Shaping a nanobody against a LytR/AlgR family regulator

A phenylalanine in a loop, between a short strand and a lysine-bearing helix, marks this site on a LytR/AlgR family response regulator transcription factor from Aquirufa.

Target sequence: MTVTIRKEQSCTLVIGDQTICIKDILRIEGEGNYSKFHMQDGSKIISCRTLKYFEPYLLERGFIRPSKSAIVNMNAIQAIDFNIHKSIRLVNQHQVTISRRQIKPLKDLFKAAAQQS

Starting nanobody: EVQLVESGGGLVQPGGSLRLSCAASGFTLDSYTMAWFRQAPGKEREGVSGIDTLFGGTYYADSVKGRFTISSDNAKNTVYLQMNSLRPEDTAVYYCARSDMVMRYFAGEGDMDYWGKGTLVTVSS

Predicted structure:
């Protein structure tokens, strides 16, 4: 068994020549070969990397992947509809679709987190 | 068939306590918002407390903060409202309600898709 020590002092990500704080990210949208970061202040930052590039770093740091086209900050979630519309509503009122394959994994993820608290 | 059955209402003296229960059937509590509303005679129904059963967030009306505590027992599929330091103004029919959305804010009446029949709480000397 490997013990991992997680250190996240600044919680930053470098996009091109920009350094951003990941807590300021609402969601990341996959557009073909690009990723579009939707920031809390309404600005957008474009990276020529795909969502797969960012996923390993972000999923350990409070983000989820509800579909192939989106990564979402859990702290930006205002409401979740698992049953009818299968969507996440963010604090800026934007809605992100949850793919059918991700419904059960996301429920399981959140249940496990709730049991630890 | 979704059902919400409230219990635990009754007559109690001012300063007393009651614990309301809302037994849910037809669904599991693990991905919903549950709430308590109340309606006093001649008044509009108002939100009392809410709980999101996924993230564990709890919410209270200002008039009941510090006196009422909402909780859930997902293994028993039941939501509770512990009401302490009861006042005559707390006299009302109390309703349990569910929303099919998990909400991280105090849910309103329009967000609810199922309602219980209510249980009467009377606070009188």
């Amino acid at each position: 068994m490997t013990v991992t020590i997680r250190k996240e002092q600044s919680c930053t990500l470098v996009i091109g020549d920009q350094t951003i704080c990941i807590k300021d990210i609402l969601r990341i949208e996959g557009e073909g070969n690009y990723s579009k970061f939707h920031m809390q202040d309404g600005s957008k930052i474009i990276s020529c990397r795909t969502l797969k590039y960012f996923e390993p770093y972000l999923l350990e740091r409070g983000f989820i992947r509800p579909s192939k086209s989106a990564i979402v900050n859990m702290n930006a979630i205002q409401a979740i509809d698992f049953n009818i519309h299968k969507s996440i509503r963010l604090v800026n009122q934007h809605q992100v679709t949850i793919s059918r394959r991700q419904i059960k994994p996301l429920k399981d993820l959140f249940k496990a987190a709730a049991q630890q608290s | 068939e979704v059902q919400l059955v409230e219990s635990g209402g009754g007559l109690v003296q001012p300063g007393g306590s009651l614990r309301l229960s809302c037994a849910a059937s037809g669904f599991t509590l693990d991905s919903y918002t549950m709430a308590w509303f109340r309606q006093a005679p001649g008044k509009e129904r108002e939100g009392v407390s809410g709980i999101d059963t996924l993230f564990g967030g709890t919410y209270y009306a200002d008039s009941v903060k510090g006196r009422f505590t909402i909780s859930s027992d997902n293994a028993k599929n039941t939501v509770y409202l512990q009401m302490n330091s009861l006042r005559p103004e707390d006299t009302a029919v109390y309703y349990c309600a569910r929303s099919d959305m998990v909400m991280r804010y105090f849910a309103g009446e329009g967000d609810m898709d199922y309602w219980g029949k209510g249980t009467l709480v009377t606070v009188s000397s």

Every structure here is modeled, and every verdict on binding is a prediction from scoring that model, not a measurement. Residues are numbered sequentially along each chain, without an antibody scheme. Each candidate changes the parent, the best nanobody so far, in its binding loops (CDR1 to CDR3).

1. Q: The nanobody's Asp30 forms a salt bridge with target Lys111, Met101 rests on target Asp81, and Tyr105 touches target Gln78 and Arg89. What do Asp30→Tyr, Met101→Gln and Tyr105→His do? A: They are predicted to be very harmful. No reliable binding geometry emerges, and the blame cannot be divided.

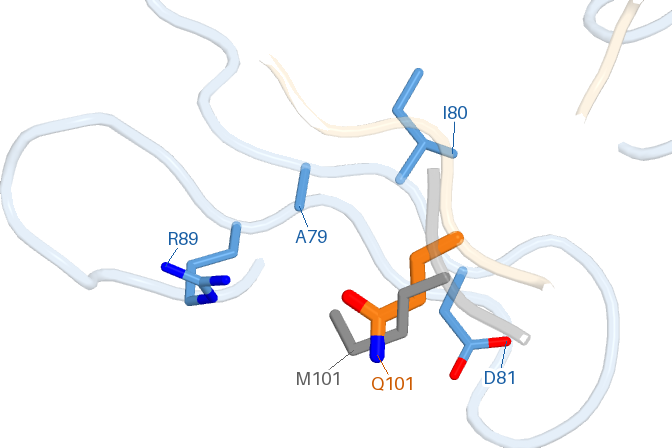
Met101→Gln near target Ala79, Ile80, Asp81 and Arg89, with the old side chain gray, the new orange and the target's blue. The close-ups each come from a single predicted structure, whose polar contacts are dashed; the text counts only contacts that most of the models share.

2. Q: In CDR3, Asp100 lies near target Asp81 and makes a backbone hydrogen bond to target Asn83. How does Asp100→Asn fare? A: It scores above the parent and replaces it. Asn100 keeps that bond, hydrogen-bonds to Asp81 and touches target Ile84. The neutral amide probably turns repulsion between acids into attraction.

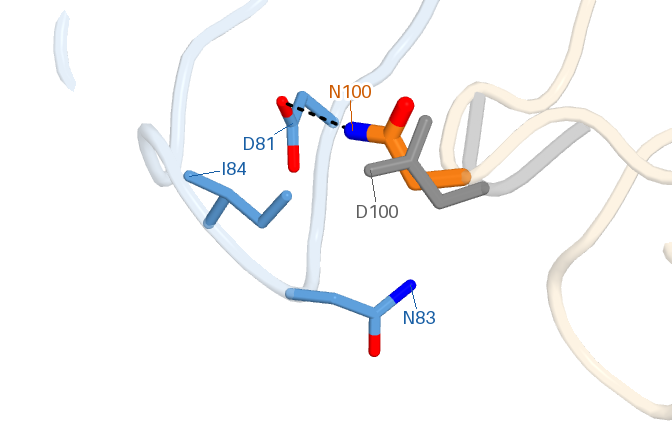
Asp100→Asn beside target Asp81, Asn83 and Ile84.

3. Q: Thr33 has no lasting target contact, Leu54 lies against target Phe82, Phe110 and Lys111, and Met103 grazes target Gln78 and Ala79. What about Thr33→Glu, Leu54→Ile and Met103→Phe? A: This candidate is inferior by the score. Ile54 keeps leucine's partners and Phe103 settles on Ala79, so these contacts leave the drop unexplained.

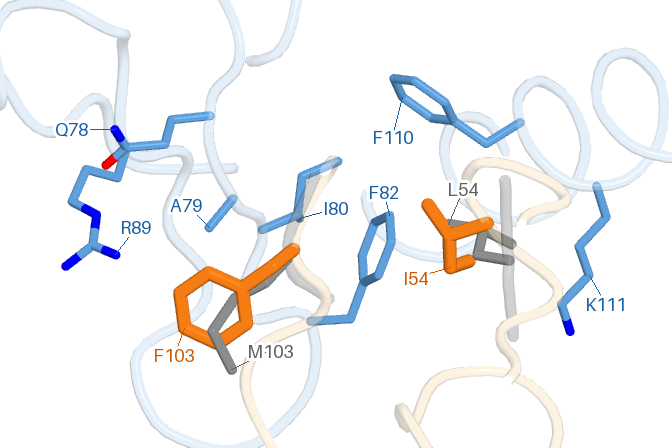
Leu54→Ile and Met103→Phe with target Gln78, Ala79, Ile80, Phe82, Arg89, Phe110 and Lys111.

4. Q: Asp30 pairs with target Lys111, Met101 meets target Asp81, and Met103 skims the target strand. What follows from Asp30→Leu, Met101→Thr and Met103→Leu? A: A weaker binder is expected. Thr101 touches target Ala79 through Asp81, while Leu103 stays marginal. Leu30 still reaches Lys111 but cannot pair with its charge, a plausible cost.

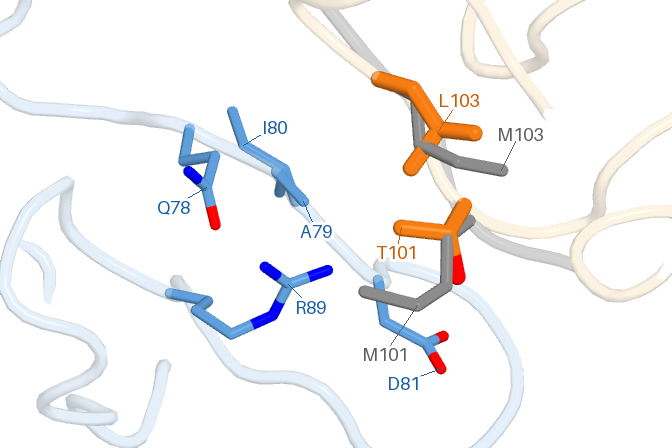
Met101→Thr and Met103→Leu near target Gln78 through Asp81 and Arg89.

5. Q: Thr53 in CDR2 makes no persistent contact with the target. Does Thr53→Glu matter? A: It is predicted to diminish binding. Glu53 also finds no partner, so the effect may be indirect, perhaps through loop shape.

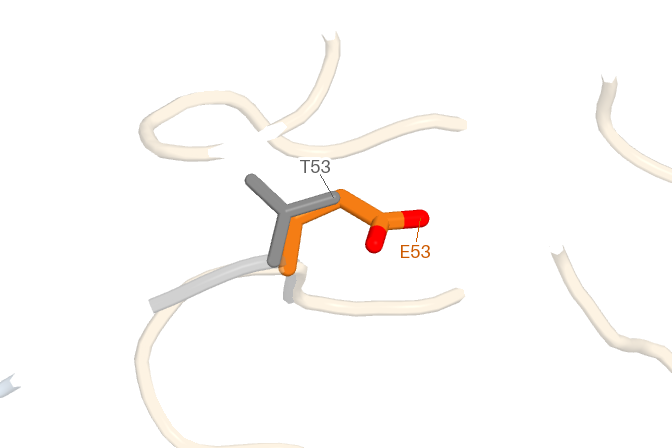
Thr53→Glu, with no target residue close enough to draw.

6. Q: Asp30 pairs with target Lys111, Ser31 touches target Lys107, and Phe55 sits against target Ile80 and Phe110. How do Asp30→Asn, Ser31→Lys and Phe55→Gly perform? A: They score far below the parent, with no dependable placement. A lost salt bridge, a positive charge near lysines and a missing ring could each contribute.

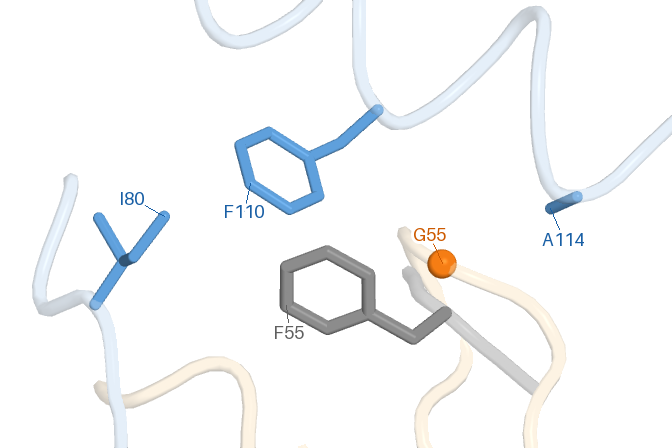
Phe55→Gly near target Ile80, Phe110 and Ala114.

7. Q: What happens when Asp30→Ser alone alters the CDR1 partner of target Lys111? A: The candidate is expected to bind much more weakly. Ser30 only brushes Lys111, and the nanobody's Leu54 loses that lysine too. The salt bridge likely steadies this side of the interface.

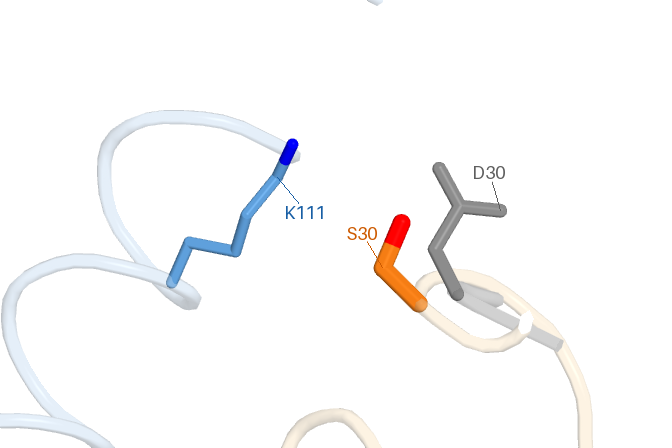
Asp30→Ser beside target Lys111.

8. Q: Leu29 lacks a regular target partner, Leu54 meets target Phe82, Phe110 and Lys111, and Met101 touches target Asp81. What comes of Leu29→Ile, Leu54→Ile and Met101→Glu? A: They are predicted to boost binding greatly, and all are carried forward. Ile29 still has no partner, Ile54 keeps the same ones, and Glu101 touches target Ala79 and forms a salt bridge with target Arg89. The nanobody's Ser31 also gains a hydrogen bond to target Asn83. The new polar contacts may help, but no change is tested alone.

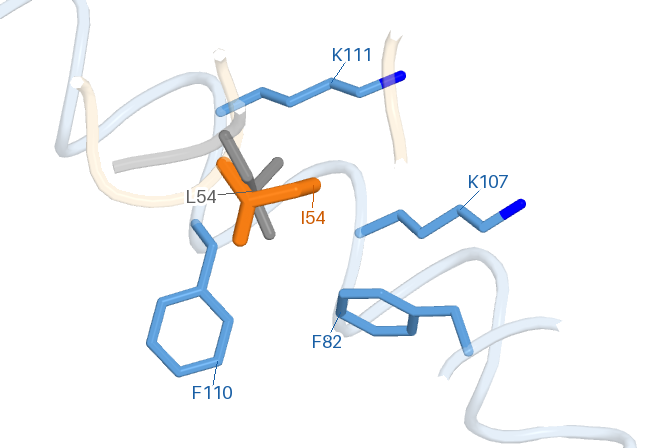
Leu54→Ile among target Phe82, Lys107, Phe110 and Lys111.

9. Q: Ile54 contacts target Phe82, Phe110 and Lys111, while Asn100 and Tyr105 hydrogen-bond to target Asp81 and Arg89, respectively. Where do Ile54→Phe, Asn100→Ala and Tyr105→Leu lead? A: The result is far inferior by the score, and its position on the target is uncertain. Crowding and the removal of hydrogen-bonding groups are possible causes.

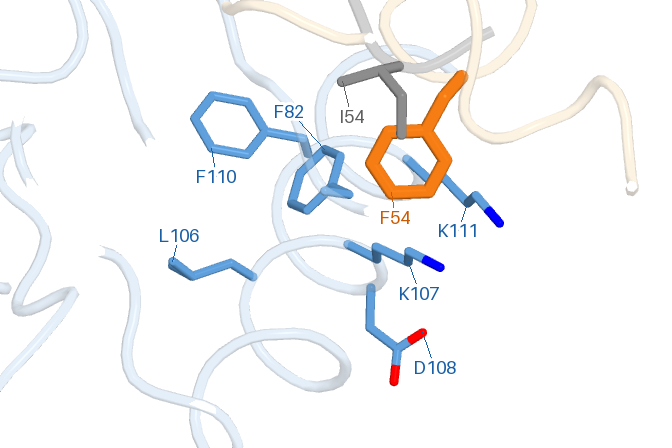
Ile54→Phe, laid onto the parent's pose, near target Phe82, Lys107, Phe110 and Lys111.

10. Q: Phe55 in CDR2 leans on target Ile80 and Phe110. How does Phe55→Val compare? A: It is predicted to be very harmful, leaving no convincing complex. Valine is hydrophobic but probably too short to fill the ring's space.

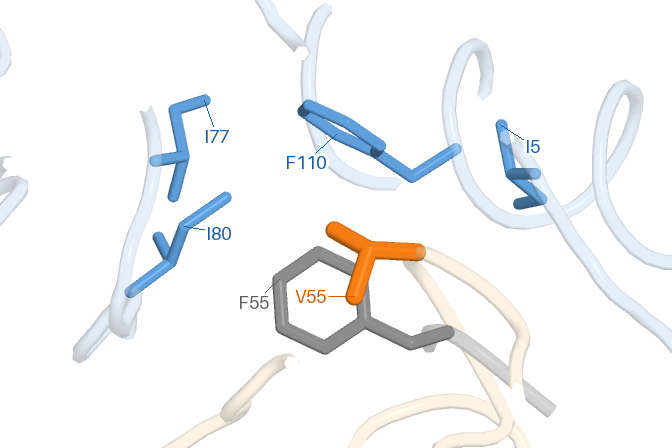
Phe55→Val near target Ile5, Ile77, Ile80 and Phe110.

11. Q: Ile54 nestles against target Phe82, Phe110 and Lys111. What does Ile54→Tyr do? A: It scores far below the parent. Tyr54 keeps both phenylalanines but trades Lys111 for target Lys107, suggesting that a bulky ring fits less well than a compact aliphatic chain.

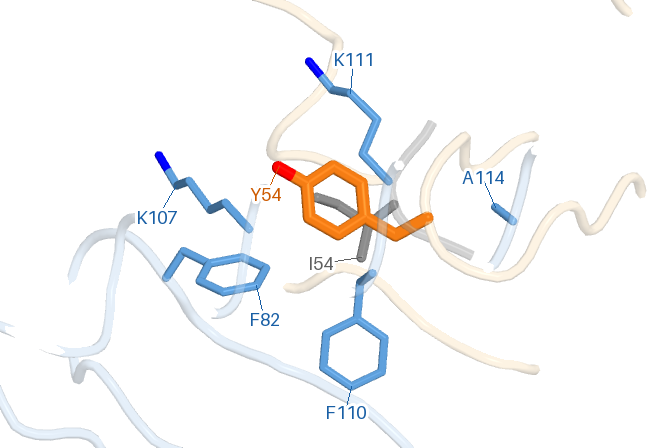
Ile54→Tyr among target Phe82, Lys107, Phe110, Lys111 and Ala114.

12. Q: Asn100 hydrogen-bonds to target Asp81 and touches target Ile84. How does Asn100→Asp behave in this parent? A: A much weaker binder is expected. Asp100 keeps Ile84 but loses Asp81, supporting the idea that this target acid prefers a hydrogen-bond donor. The nanobody's neighboring Glu101 may add repulsion.

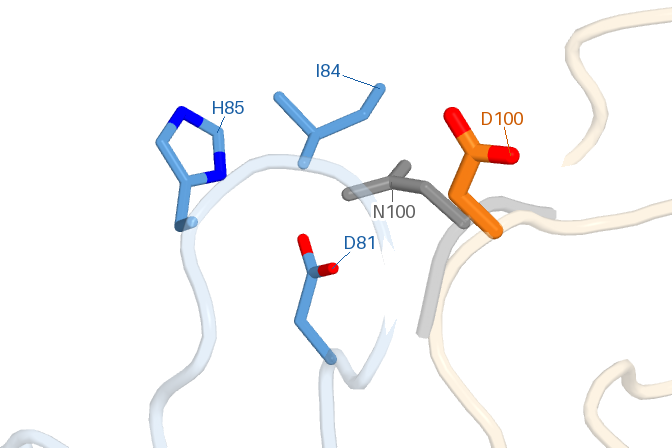
Asn100→Asp beside target Asp81, Ile84 and His85.

13. Q: Met103 in CDR3 now rests on target Ala79. What is the effect of Met103→Phe alone? A: It is predicted to be helpful and joins the parent. Phe103 stays on Ala79, while the nanobody's Val102 gains side-chain contact with target Ile80 and Asn100 regains its backbone bond to target Asn83. Glu101 gives up its salt bridge with target Arg89 and lies against target Asp81. The ring may seat the loop better, a benefit not apparent among candidate 3's combined changes.

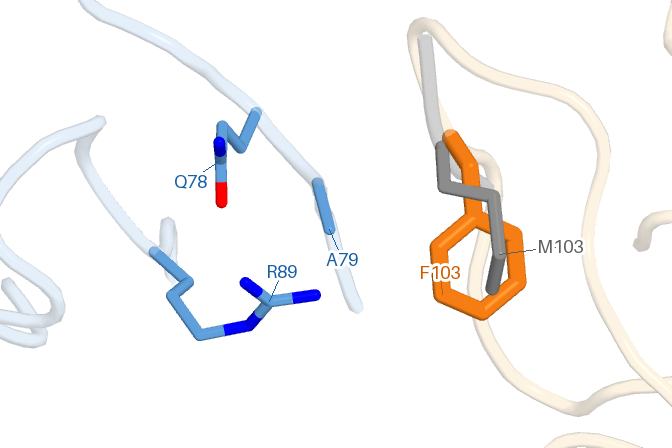
Met103→Phe near target Gln78, Ala79 and Arg89.

14. Q: Ser31 and Tyr32 contact target Asn83, Ser31 also touches target Lys107, and Tyr105 meets target Gln78 and Arg89. What about Ser31→Asn, Tyr32→His and Tyr105→Phe? A: Together they are predicted to diminish binding sharply. Asn31 touches target Phe82 and hydrogen-bonds to Lys107 but keeps only the backbone bond to Asn83, which His32 scarcely reaches. Phe105 loses the bond to Arg89. Any of these losses could matter.

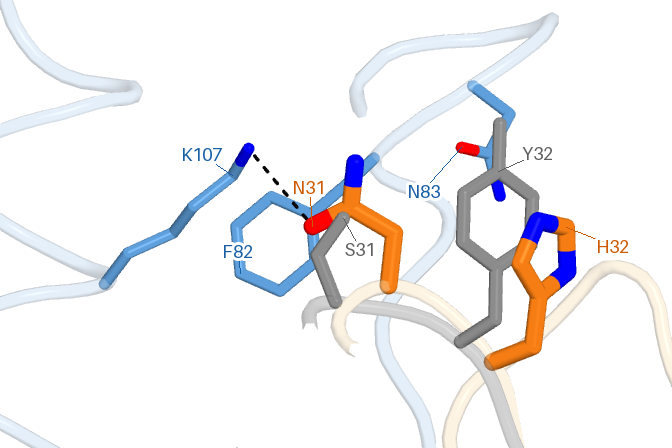
Ser31→Asn and Tyr32→His with target Phe82, Asn83 and Lys107.

15. Q: Phe55 covers target Ile80 and Phe110. How does Phe55→Tyr, which adds a hydroxyl, fare? A: It is far inferior by the score. Tyr55 keeps both partners, so the cost may lie in placing a polar group against a hydrophobic patch. Hydrogen bonds to target Asn83 are also lost elsewhere.

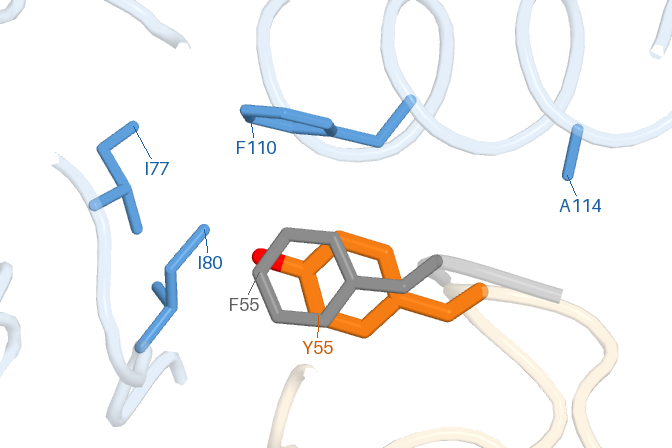
Phe55→Tyr near target Ile77, Ile80, Phe110 and Ala114.

16. Q: Tyr105 in CDR3 lies on target Gln78 and hydrogen-bonds to target Arg89. What does Tyr105→Phe do by itself? A: It scores far below the parent. Phe105 loses both contacts and merely grazes target Thr2, suggesting that the hydroxyl helps anchor the ring.

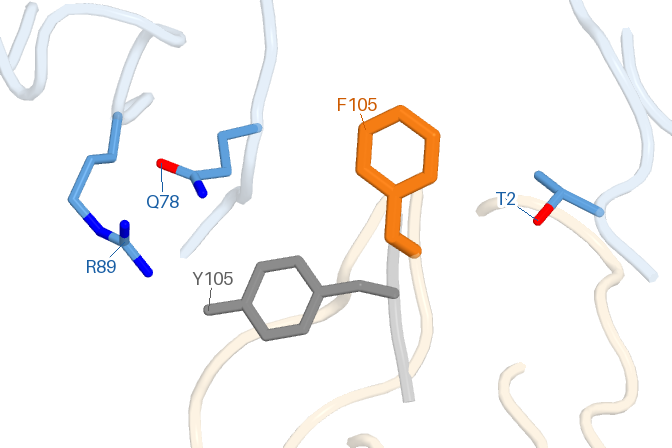
Tyr105→Phe with target Thr2, Gln78 and Arg89.

17. Q: Glu101 sits against target Asp81. What follows from Glu101→His? A: A much weaker binder is expected, and no trustworthy arrangement is found. An acid near target Arg89 may be useful even without a steady salt bridge, or histidine may simply fit poorly.

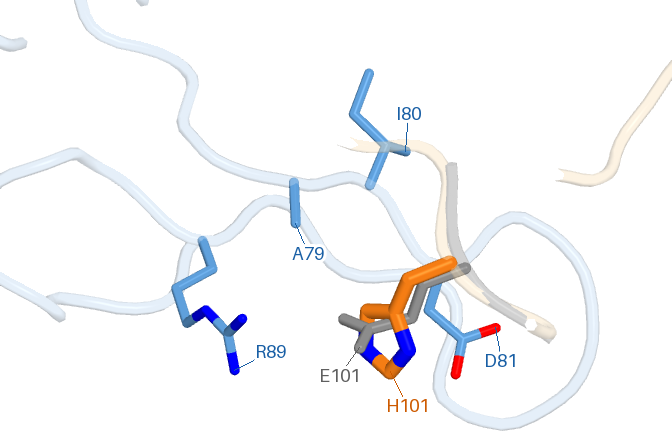
Glu101→His near target Ala79, Ile80, Asp81 and Arg89.

The best design is candidate 13, which scores far above the start and has a confidently modeled interface. It carries Leu29→Ile, Leu54→Ile, Asp100→Asn, Met101→Glu and Met103→Phe.

Final sequence: EVQLVESGGGLVQPGGSLRLSCAASGFTIDSYTMAWFRQAPGKEREGVSGIDTIFGGTYYADSVKGRFTISSDNAKNTVYLQMNSLRPEDTAVYYCARSNEVFRYFAGEGDMDYWGKGTLVTVSS

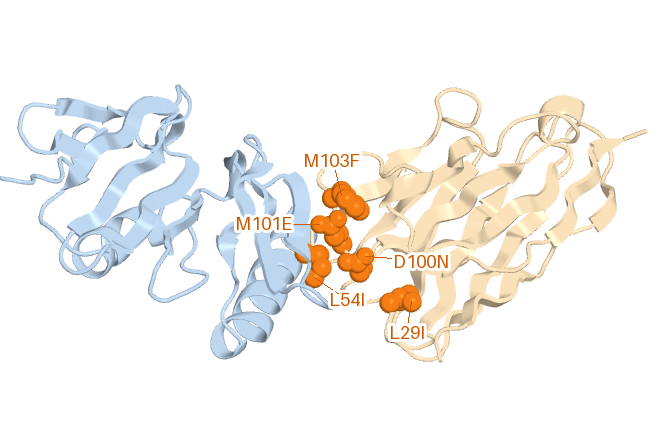
The final complex, with the target pale blue, the nanobody pale orange and side chains that differ from the start as orange spheres.

On the helix side of the site, the predictions favor an acid at nanobody position 30 for target Lys111, a compact aliphatic chain at 54 against target Phe82 and Phe110, and phenylalanine at 55 over target Ile80 and Phe110. Along the target strand, where the nanobody's Val102 and Arg104 make backbone hydrogen bonds, they favor a neutral amide at 100 for target Asp81, phenylalanine at 103 on target Ala79, and tyrosine at 105 for target Arg89. Glutamate is the preferred residue at 101, though its role is less clear. The predictions argue against acids at 53 or 100, aromatic rings at 54, a smaller or more polar side chain at 55, and losing either the charge at 30 or the hydroxyl at 105.